# Shaping a minibinder interface against an Alteromonadales carrier domain-containing protein

The starting design is a helical minibinder of 93 residues, set against a carrier domain-containing protein from Alteromonadales.

Target sequence: MADFKEVYEEIVELILELKDFEEEDISAGMSFEELSLDSLDFIEMQVSMKKKFQVVIKPEVFESGEISTLSQMCDYVVSLQEEAVA

Starting design: RRRRRRDRNDREIEEVRRRLERIAEELLADDSPEDYEFLIQQLSWAIRLVRRRIDELADNDDNDDDESDELELLRVIKNMLKELIEELKEKLQ

Co-folded model of the target and the binder:
């Protein structure tokens, strides 16, 4: 089971590979808009979460605005792991 | 420096190609049909978002030079996504 910190660190590492941010520029409260994430960035995040944490994030949650910041995404991933009992 | 607009798009197109190759390599490592289906679903979703942005830019009379460059780029990206989806579907067959 990965916790918030583990999920956050993986997502930040991915963002640093995808965008021109420095590690100190990124914080948990930043929105995906502030991070300049595009559709491919979301795909890379979803693939990473599926491969590393075995959770499937449906793209509708990004479109609805239900998840719009790094911290919200990390919380969601953690909660999905807890729900993956069956 | 403004004369490099086409070069900037070319660099971004090449970067998108590398990103798609990386994504496919990660998923193809297991060669699992479930992972192919998952990636096809995500790429289809990405195409919907790209198309929505293209429609927004195409409908806006005030596009500046950067927005016009974005429109050209998005059309190329959309085609790249479609090609990858077709390749993945062929692999599933």
């Amino acid at each position: 089971m990965a916790d918030f910190k583990e999920v956050y660190e993986e997502i930040v590492e991915l963002i640093l590979e995808l965008k021109d941010f420095e590690e100190e520029d990124i914080s948990a409260g930043m929105s995906f808009e502030e991070l300049s994430l595009d559709s491919l960035d979301f795909i890379e995040m979803q693939v990473s979460m599926k491969k590393k944490f075995q959770v499937v994030i449906k793209p509708e949650v990004f479109e609805s605005g239900e998840i719009s910041t790094l911290s919200q995404m990390c919380d969601y991933v953690v909660s999905l792991q807890e729900e993956a009992v069956a | 420096r403004r004369r490099r607009r086409r070069d900037r798009n070319d660099r971004e197109i090449e970067e998108v190609r590398r990103r798609l190759e990386r994504i496919a390599e990660e998923l193809l490592a297991d060669d699992s049909p479930e992972d192919y289906e998952f990636l096809i679903q995500q790429l289809s979703w990405a195409i919907r978002l790209v198309r929505r942005r293209i429609d927004e830019l195409a409908d806006n009379d005030d596009n500046d030079d950067d927005e016009s460059d974005e429109l050209e780029l998005l059309r190329v990206i959309k085609n790249m996504l479609k090609e990858l989806i077709e390749e993945l579907k062929e692999k599933l067959q």

The binder meets a mostly helical surface with two of its own helices. On helix 1, V16, I23 and L27 cover target L40, I43, E44 and V47. Binder R19 forms salt bridges with target D38, D41 and E44, and R22 also pairs with E44. Binder D30 and D35 pair with target K51 and K50, respectively.

On helix 2, F38 lies against target Q46, V47, K50 and V56, Q42 hydrogen-bonds to target Q46, and W45 rests on target F42, P59, F62 and E63. All structures and outcomes here are model predictions, unverified by experiment.

## The two contact helices and their connecting loop

Trial 1 tries D to P at position 30 with Q to E at position 41, and predicted binding drops. Binder D30 supplies the loop's salt bridge to target K51, while Q41 has no stable partner. Proline removes that charge and restricts the backbone, but the variant cannot be placed reliably, so the cause is uncertain. The starting design remains the incumbent, the best design so far.

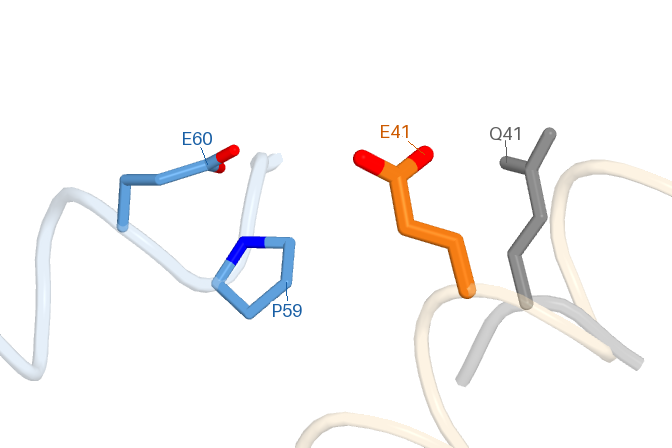
Q to E at position 41 is shown near target P59 and E60, with the old side chain gray, the new one orange and target residues blue. Each close-up shows one of several predicted models, with close polar atoms joined by dashes; the description keeps to bonds found in a majority of the models.

Carrying F to E at position 38, L to W at position 43 and L to A at position 49, the binder in trial 2 is predicted to bind far worse than the incumbent. The two leucines only graze the target, whereas F38 is well seated. No dependable pose emerges, but replacing a ring with a carboxylate beside target V47 and V56 is a plausible cost.

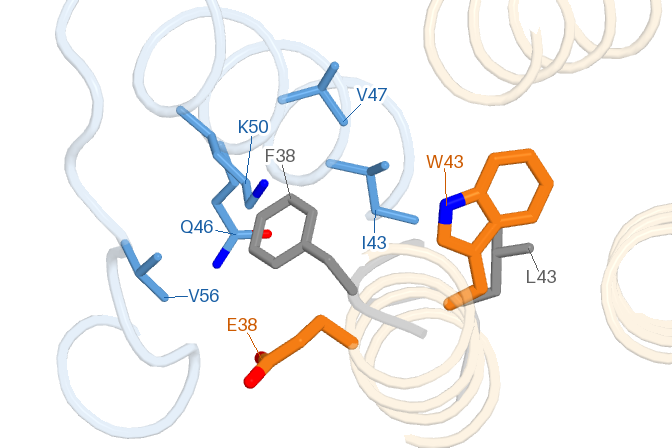
F to E at position 38 and L to W at position 43 are laid onto the earlier pose beside target I43, Q46, V47, K50 and V56.

In trial 3, changing L to Y at position 20, R to H at position 22 and I to Y at position 23 seems to hurt modelled binding. The original residues brush target L40, pair with E44 and lie on I43 and E44, respectively. The tyrosines may crowd this surface, and histidine probably gives up the salt bridge, although the new arrangement is unresolved.

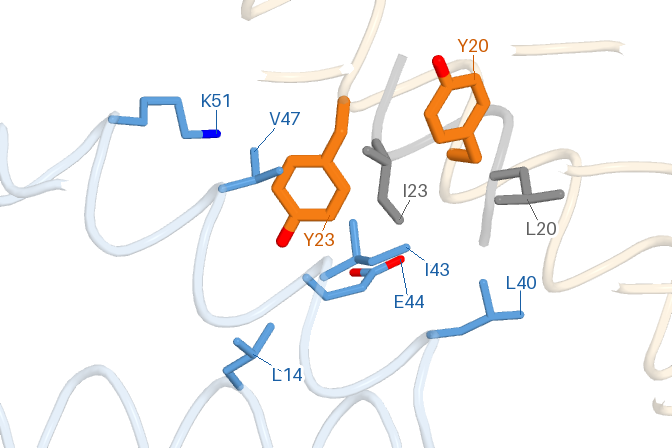
I to Y at position 23 and L to Y at position 20 appear with target residues including L40, I43, E44 and V47.

Taken together, F to W at position 38 and L to N at position 43 appear to strongly disfavor predicted binding in trial 4. Again there is no trustworthy pose. Tryptophan may be too large for the site F38 occupies, or asparagine, a poor helix former, may unsettle helix 2 near target I43.

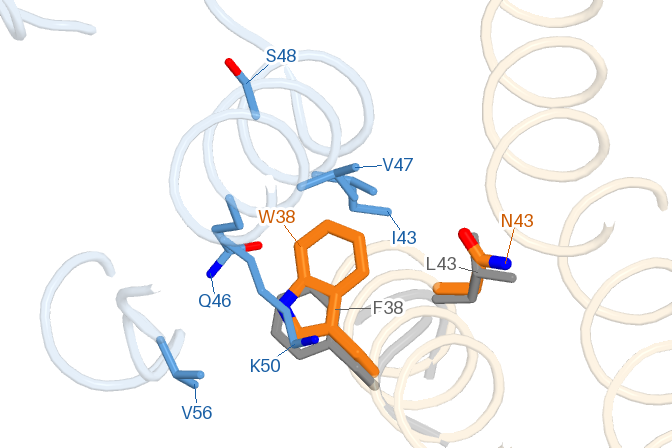
F to W at position 38 and L to N at position 43 are laid onto the earlier pose near target I43, Q46, V47, K50 and V56.

Trial 5 tries Q to E at position 41, W to F at position 45 and A to L at position 58, and computed binding rises. Binder F45 keeps the packing on target F42, P59, F62 and E63, without tryptophan's hydrogen bond to E63. Binder E41 gains contact with target P59 despite the like charge of nearby E60, and position 58 stays out of contact. A better ring fit or the added packing could explain the gain. All three mutations carry forward.

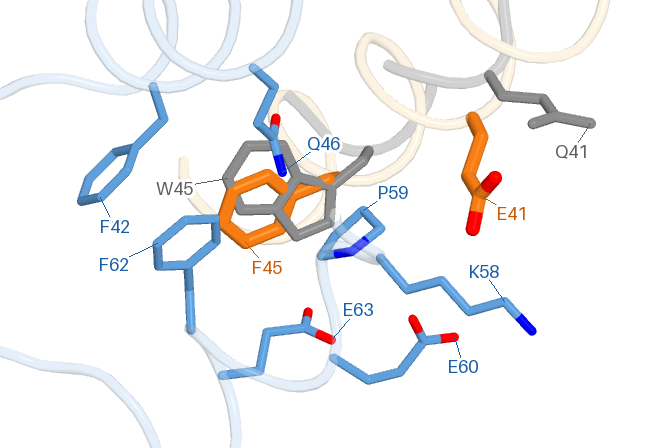
W to F at position 45 and Q to E at position 41 are shown with target F42, P59, E60, F62 and E63.

With L to V at position 27 and V to T at position 50, the binder in trial 6 is expected to bind better than the incumbent. Position 27 still rests on target V47, and position 50 still skims target S39. Threonine's hydroxyl may suit that serine, but the unchanged contacts do not explain the gain. Both mutations are kept.

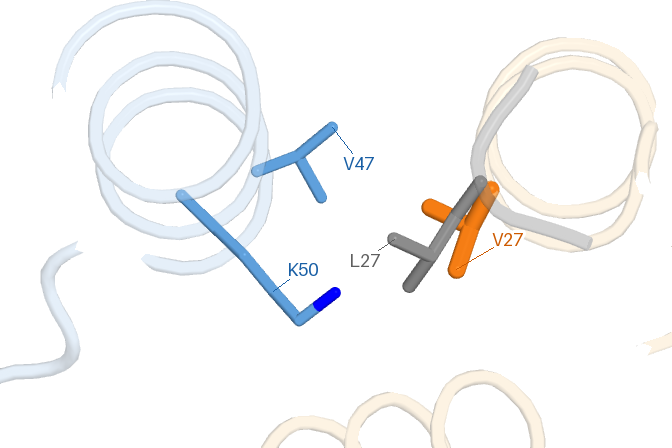
L to V at position 27 is shown beside target V47 and K50.

## Around target S39 and L40

In trial 7, changing L to E at position 49 and I to F at position 77 seems to hurt predicted binding badly. In the incumbent, L49 packs against target S39 and F42, whereas E49 only grazes S39. On helix 3, F77 reaches target S39 and L40 more fully than isoleucine, yet binder F45 loses target F42 and F62. A charge beside this aromatic patch, or added bulk at 77, may disturb helix 2.

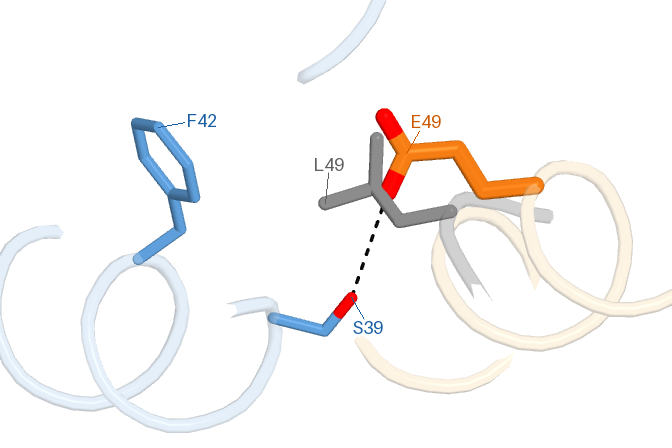
L to E at position 49 is shown with target S39 and F42.

As a pair, R to H at position 22 and I to V at position 77 appear neutral for modelled binding in trial 8. The incumbent's R22 and I77 make only glancing contact with target E44 and L40, respectively. Both contacts disappear, which suggests that they contribute little. The incumbent stays.

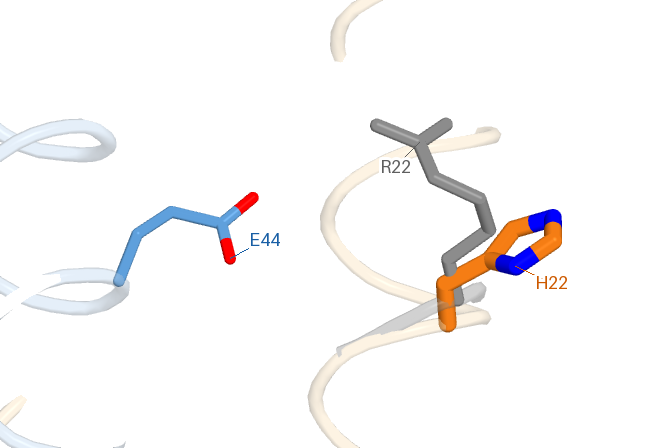
R to H at position 22 is shown with target E44.

Trial 9 tries L to H at position 28 with I to S at position 77, and predicted binding drops sharply. Position 28 has no stable target contact before or after, S77 loses the light touch on target L40, and binder E26 gains contact with target V47. These changes do not account for the drop. The polar replacements may instead weaken the binder's own core.

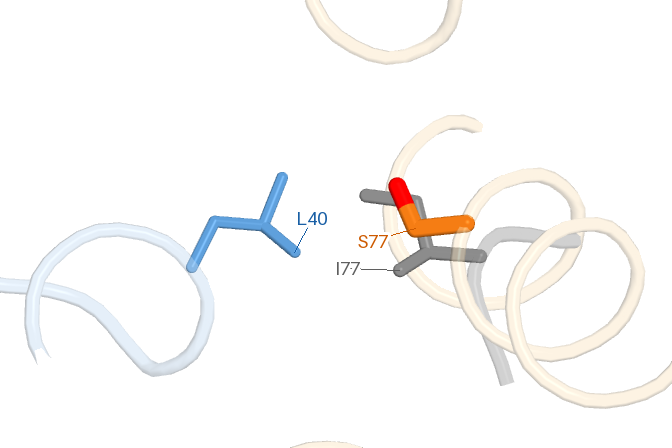
I to S at position 77 is shown with target L40.

## Along the target helix from S39 to K51

Carrying E to T at position 15 and I to V at position 23, the binder in trial 10 is predicted to bind like the incumbent. Position 15 remains out of contact. The shorter V23 keeps target E44 but releases I43, which binder Q42 also loses. That packing seems dispensable, and neither mutation is adopted here.

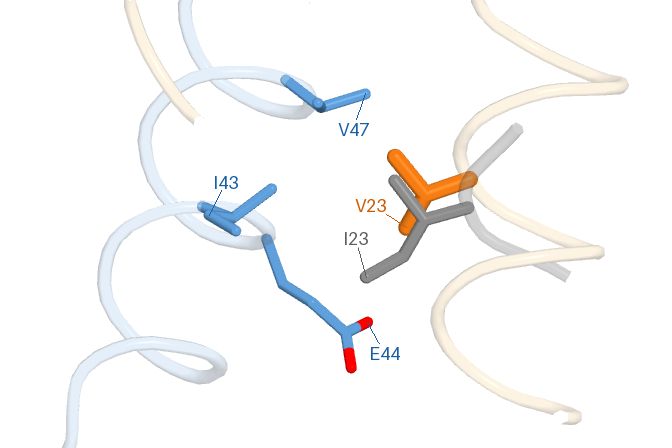
I to V at position 23 is shown with target I43, E44 and V47.

In trial 11, changing Q to K at position 42 and L to M at position 49 seems to do nothing to computed binding. Binder K42 retains packing on target I43 and Q46 and adds hydrogen bonds to Q46 and the I57 backbone, while binder F38 loses Q46. Binder M49, nonpolar like leucine, preserves contact with target S39 and F42. Gains and losses may cancel, and the incumbent stands.

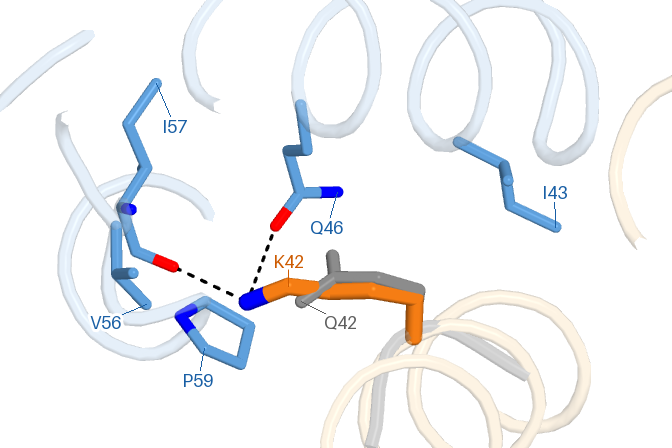
Q to K at position 42 is shown with target I43, Q46, V56, I57 and P59.

Together, R to G at position 19 and A to H at position 46 appear to strongly disfavor predicted binding in trial 12. Glycine gives up the salt bridges to target D38, D41 and E44, while histidine puts a ring where alanine meets target S39 and I43. The pose shifts: binder E26 and D30 gain polar contacts with target K51, but Q42 loses target I43 and F45 loses target F42 and F62. Lost charge pairing and crowding are both plausible causes.

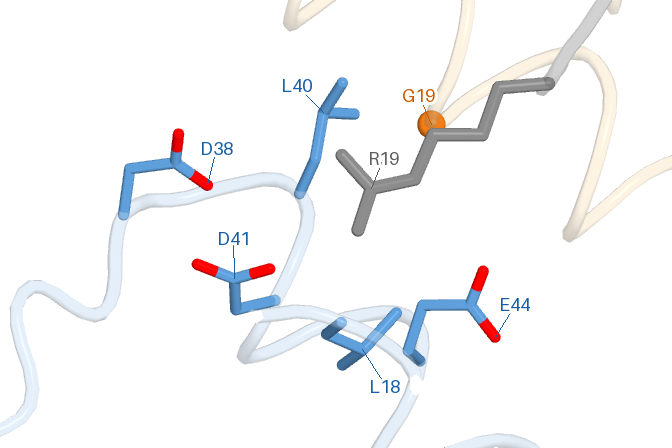
R to G at position 19 is shown with target L18, D38, L40, D41 and E44.

Trial 13 tries V to F at position 27 with A to L at position 46, and modelled binding falls steeply. Both larger residues keep their partners, target V47 for F27 and target S39 and I43 for L46. Elsewhere, binder R52 gains a salt bridge to target E63, but R19 loses its bridge to target E44, Q42 leaves target Q46 and F45 leaves target F42. The extra bulk may wedge the surfaces apart.

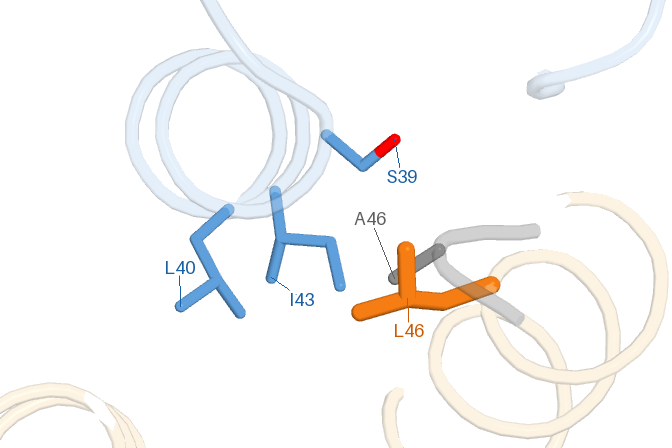
A to L at position 46 is shown with target S39, L40 and I43.

With I to F at position 23 and E to K at position 26, the binder in trial 14 is expected to bind far worse than the incumbent. Binder F23 adds target L40 to its existing partners. Position 26 trades a salt bridge with target K51 for one with target E44 and a backbone hydrogen bond to K51. The contacts alone do not explain the loss, though the ring may fit poorly or the two lysines may repel.

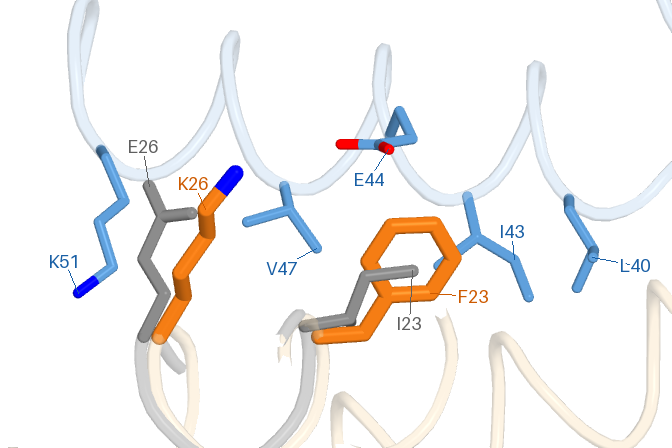
I to F at position 23 and E to K at position 26 are shown with target L40, I43, E44, V47 and K51.

In trial 15, changing R to H at position 22 and L to R at position 49 seems to hurt predicted binding. Binder H22 loses the faint contact with target E44, while R49 still lies on target S39 and F42. Because H22 is tolerated in the pair from trial 8, a charge against target F42 is the likelier cause.

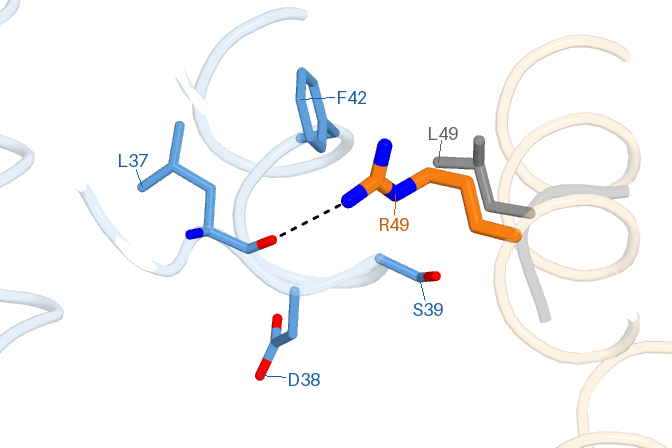
L to R at position 49 is shown with target L37, D38, S39 and F42.

In combination, V to A at position 16 and I to V at position 23 appear to favor computed binding in trial 16. Binder A16 only brushes target L40, where valine packs against it. Binder V23 keeps target E44, and both it and Q42 release target I43. Smaller side chains may let helix 1 settle more easily. The neutral trial 10 also contains V23, which points to A16 or the combination without isolating either. Both mutations carry forward.

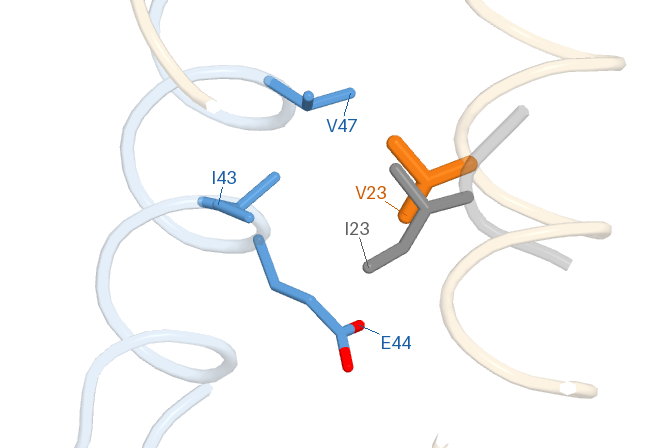
I to V at position 23 appears beside target I43, E44 and V47.

Trial 17 tries A to G at position 46 with L to Y at position 81, and predicted binding holds steady. Glycine largely withdraws from target S39 and I43. Unlike the loosely touching leucine, Y81 packs against both and hydrogen-bonds to target S39 and the L40 backbone. Binder Q42 regains target I43, while L20 loses target L40. Tyrosine may compensate for the missing methyl group, and the incumbent is retained.

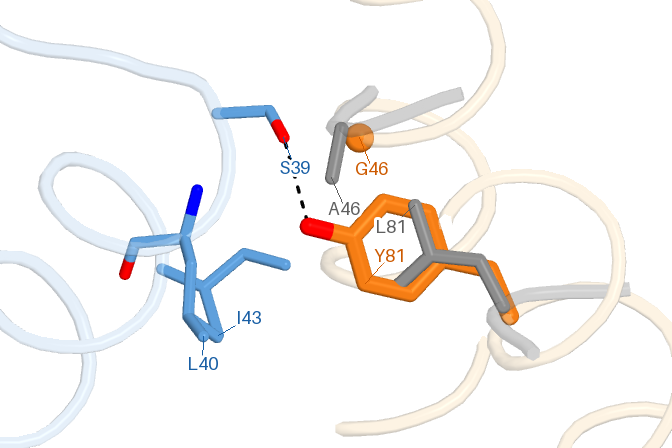
L to Y at position 81 and A to G at position 46 are shown with target S39, L40 and I43.

## The whole interface

The best design is that of trial 16, which also carries the mutations of trials 5 and 6. Its interface is confidently modelled, and it is predicted to bind far better than the start.

Final design: RRRRRRDRNDREIEEARRRLERVAEEVLADDSPEDYEFLIEQLSFAIRLTRRRIDELLDNDDNDDDESDELELLRVIKNMLKELIEELKEKLQ

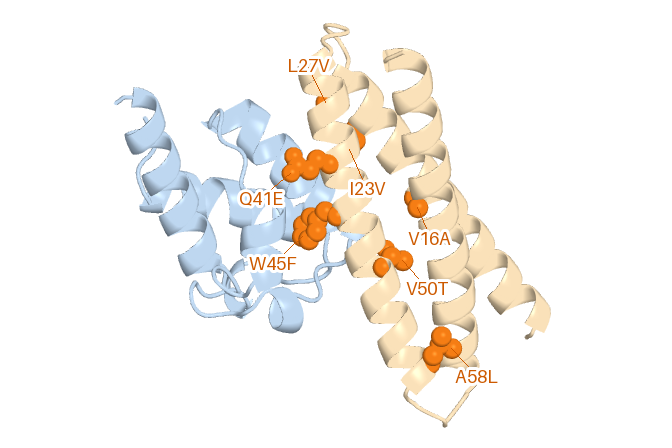
The final complex is shown with the target pale blue, the binder pale orange and side chains that differ from the start as orange spheres.

The predictions favor a nonpolar center bordered by complementary charges. Binder F38 covers target Q46, V47, K50 and V56, and F45 covers target F42, P59, F62 and E63. Target S39 and F42 suit leucine or methionine at position 49, beside a hydrogen bond from binder T50 to S39. Binder L20 rests on target L40, and Q42 hydrogen-bonds to target Q46. Around them, R19 pairs with target D41 and E44, E26 with target K51, D35 with target K50, and R48 with target E63.

Facing the target's L40, I43 and V47 ridge, the predictions prefer compact residues: alanine at 16 and 46, and valine at 23 and 27. They disfavor designs with bulky replacements at 23, 27 or 46, a charge at 49, polar residues at 28 and 77, or the loss of R19 or F38. Since every trial combines mutations, these preferences are inferences, but they suggest that this target rewards a close fit more than added contacts.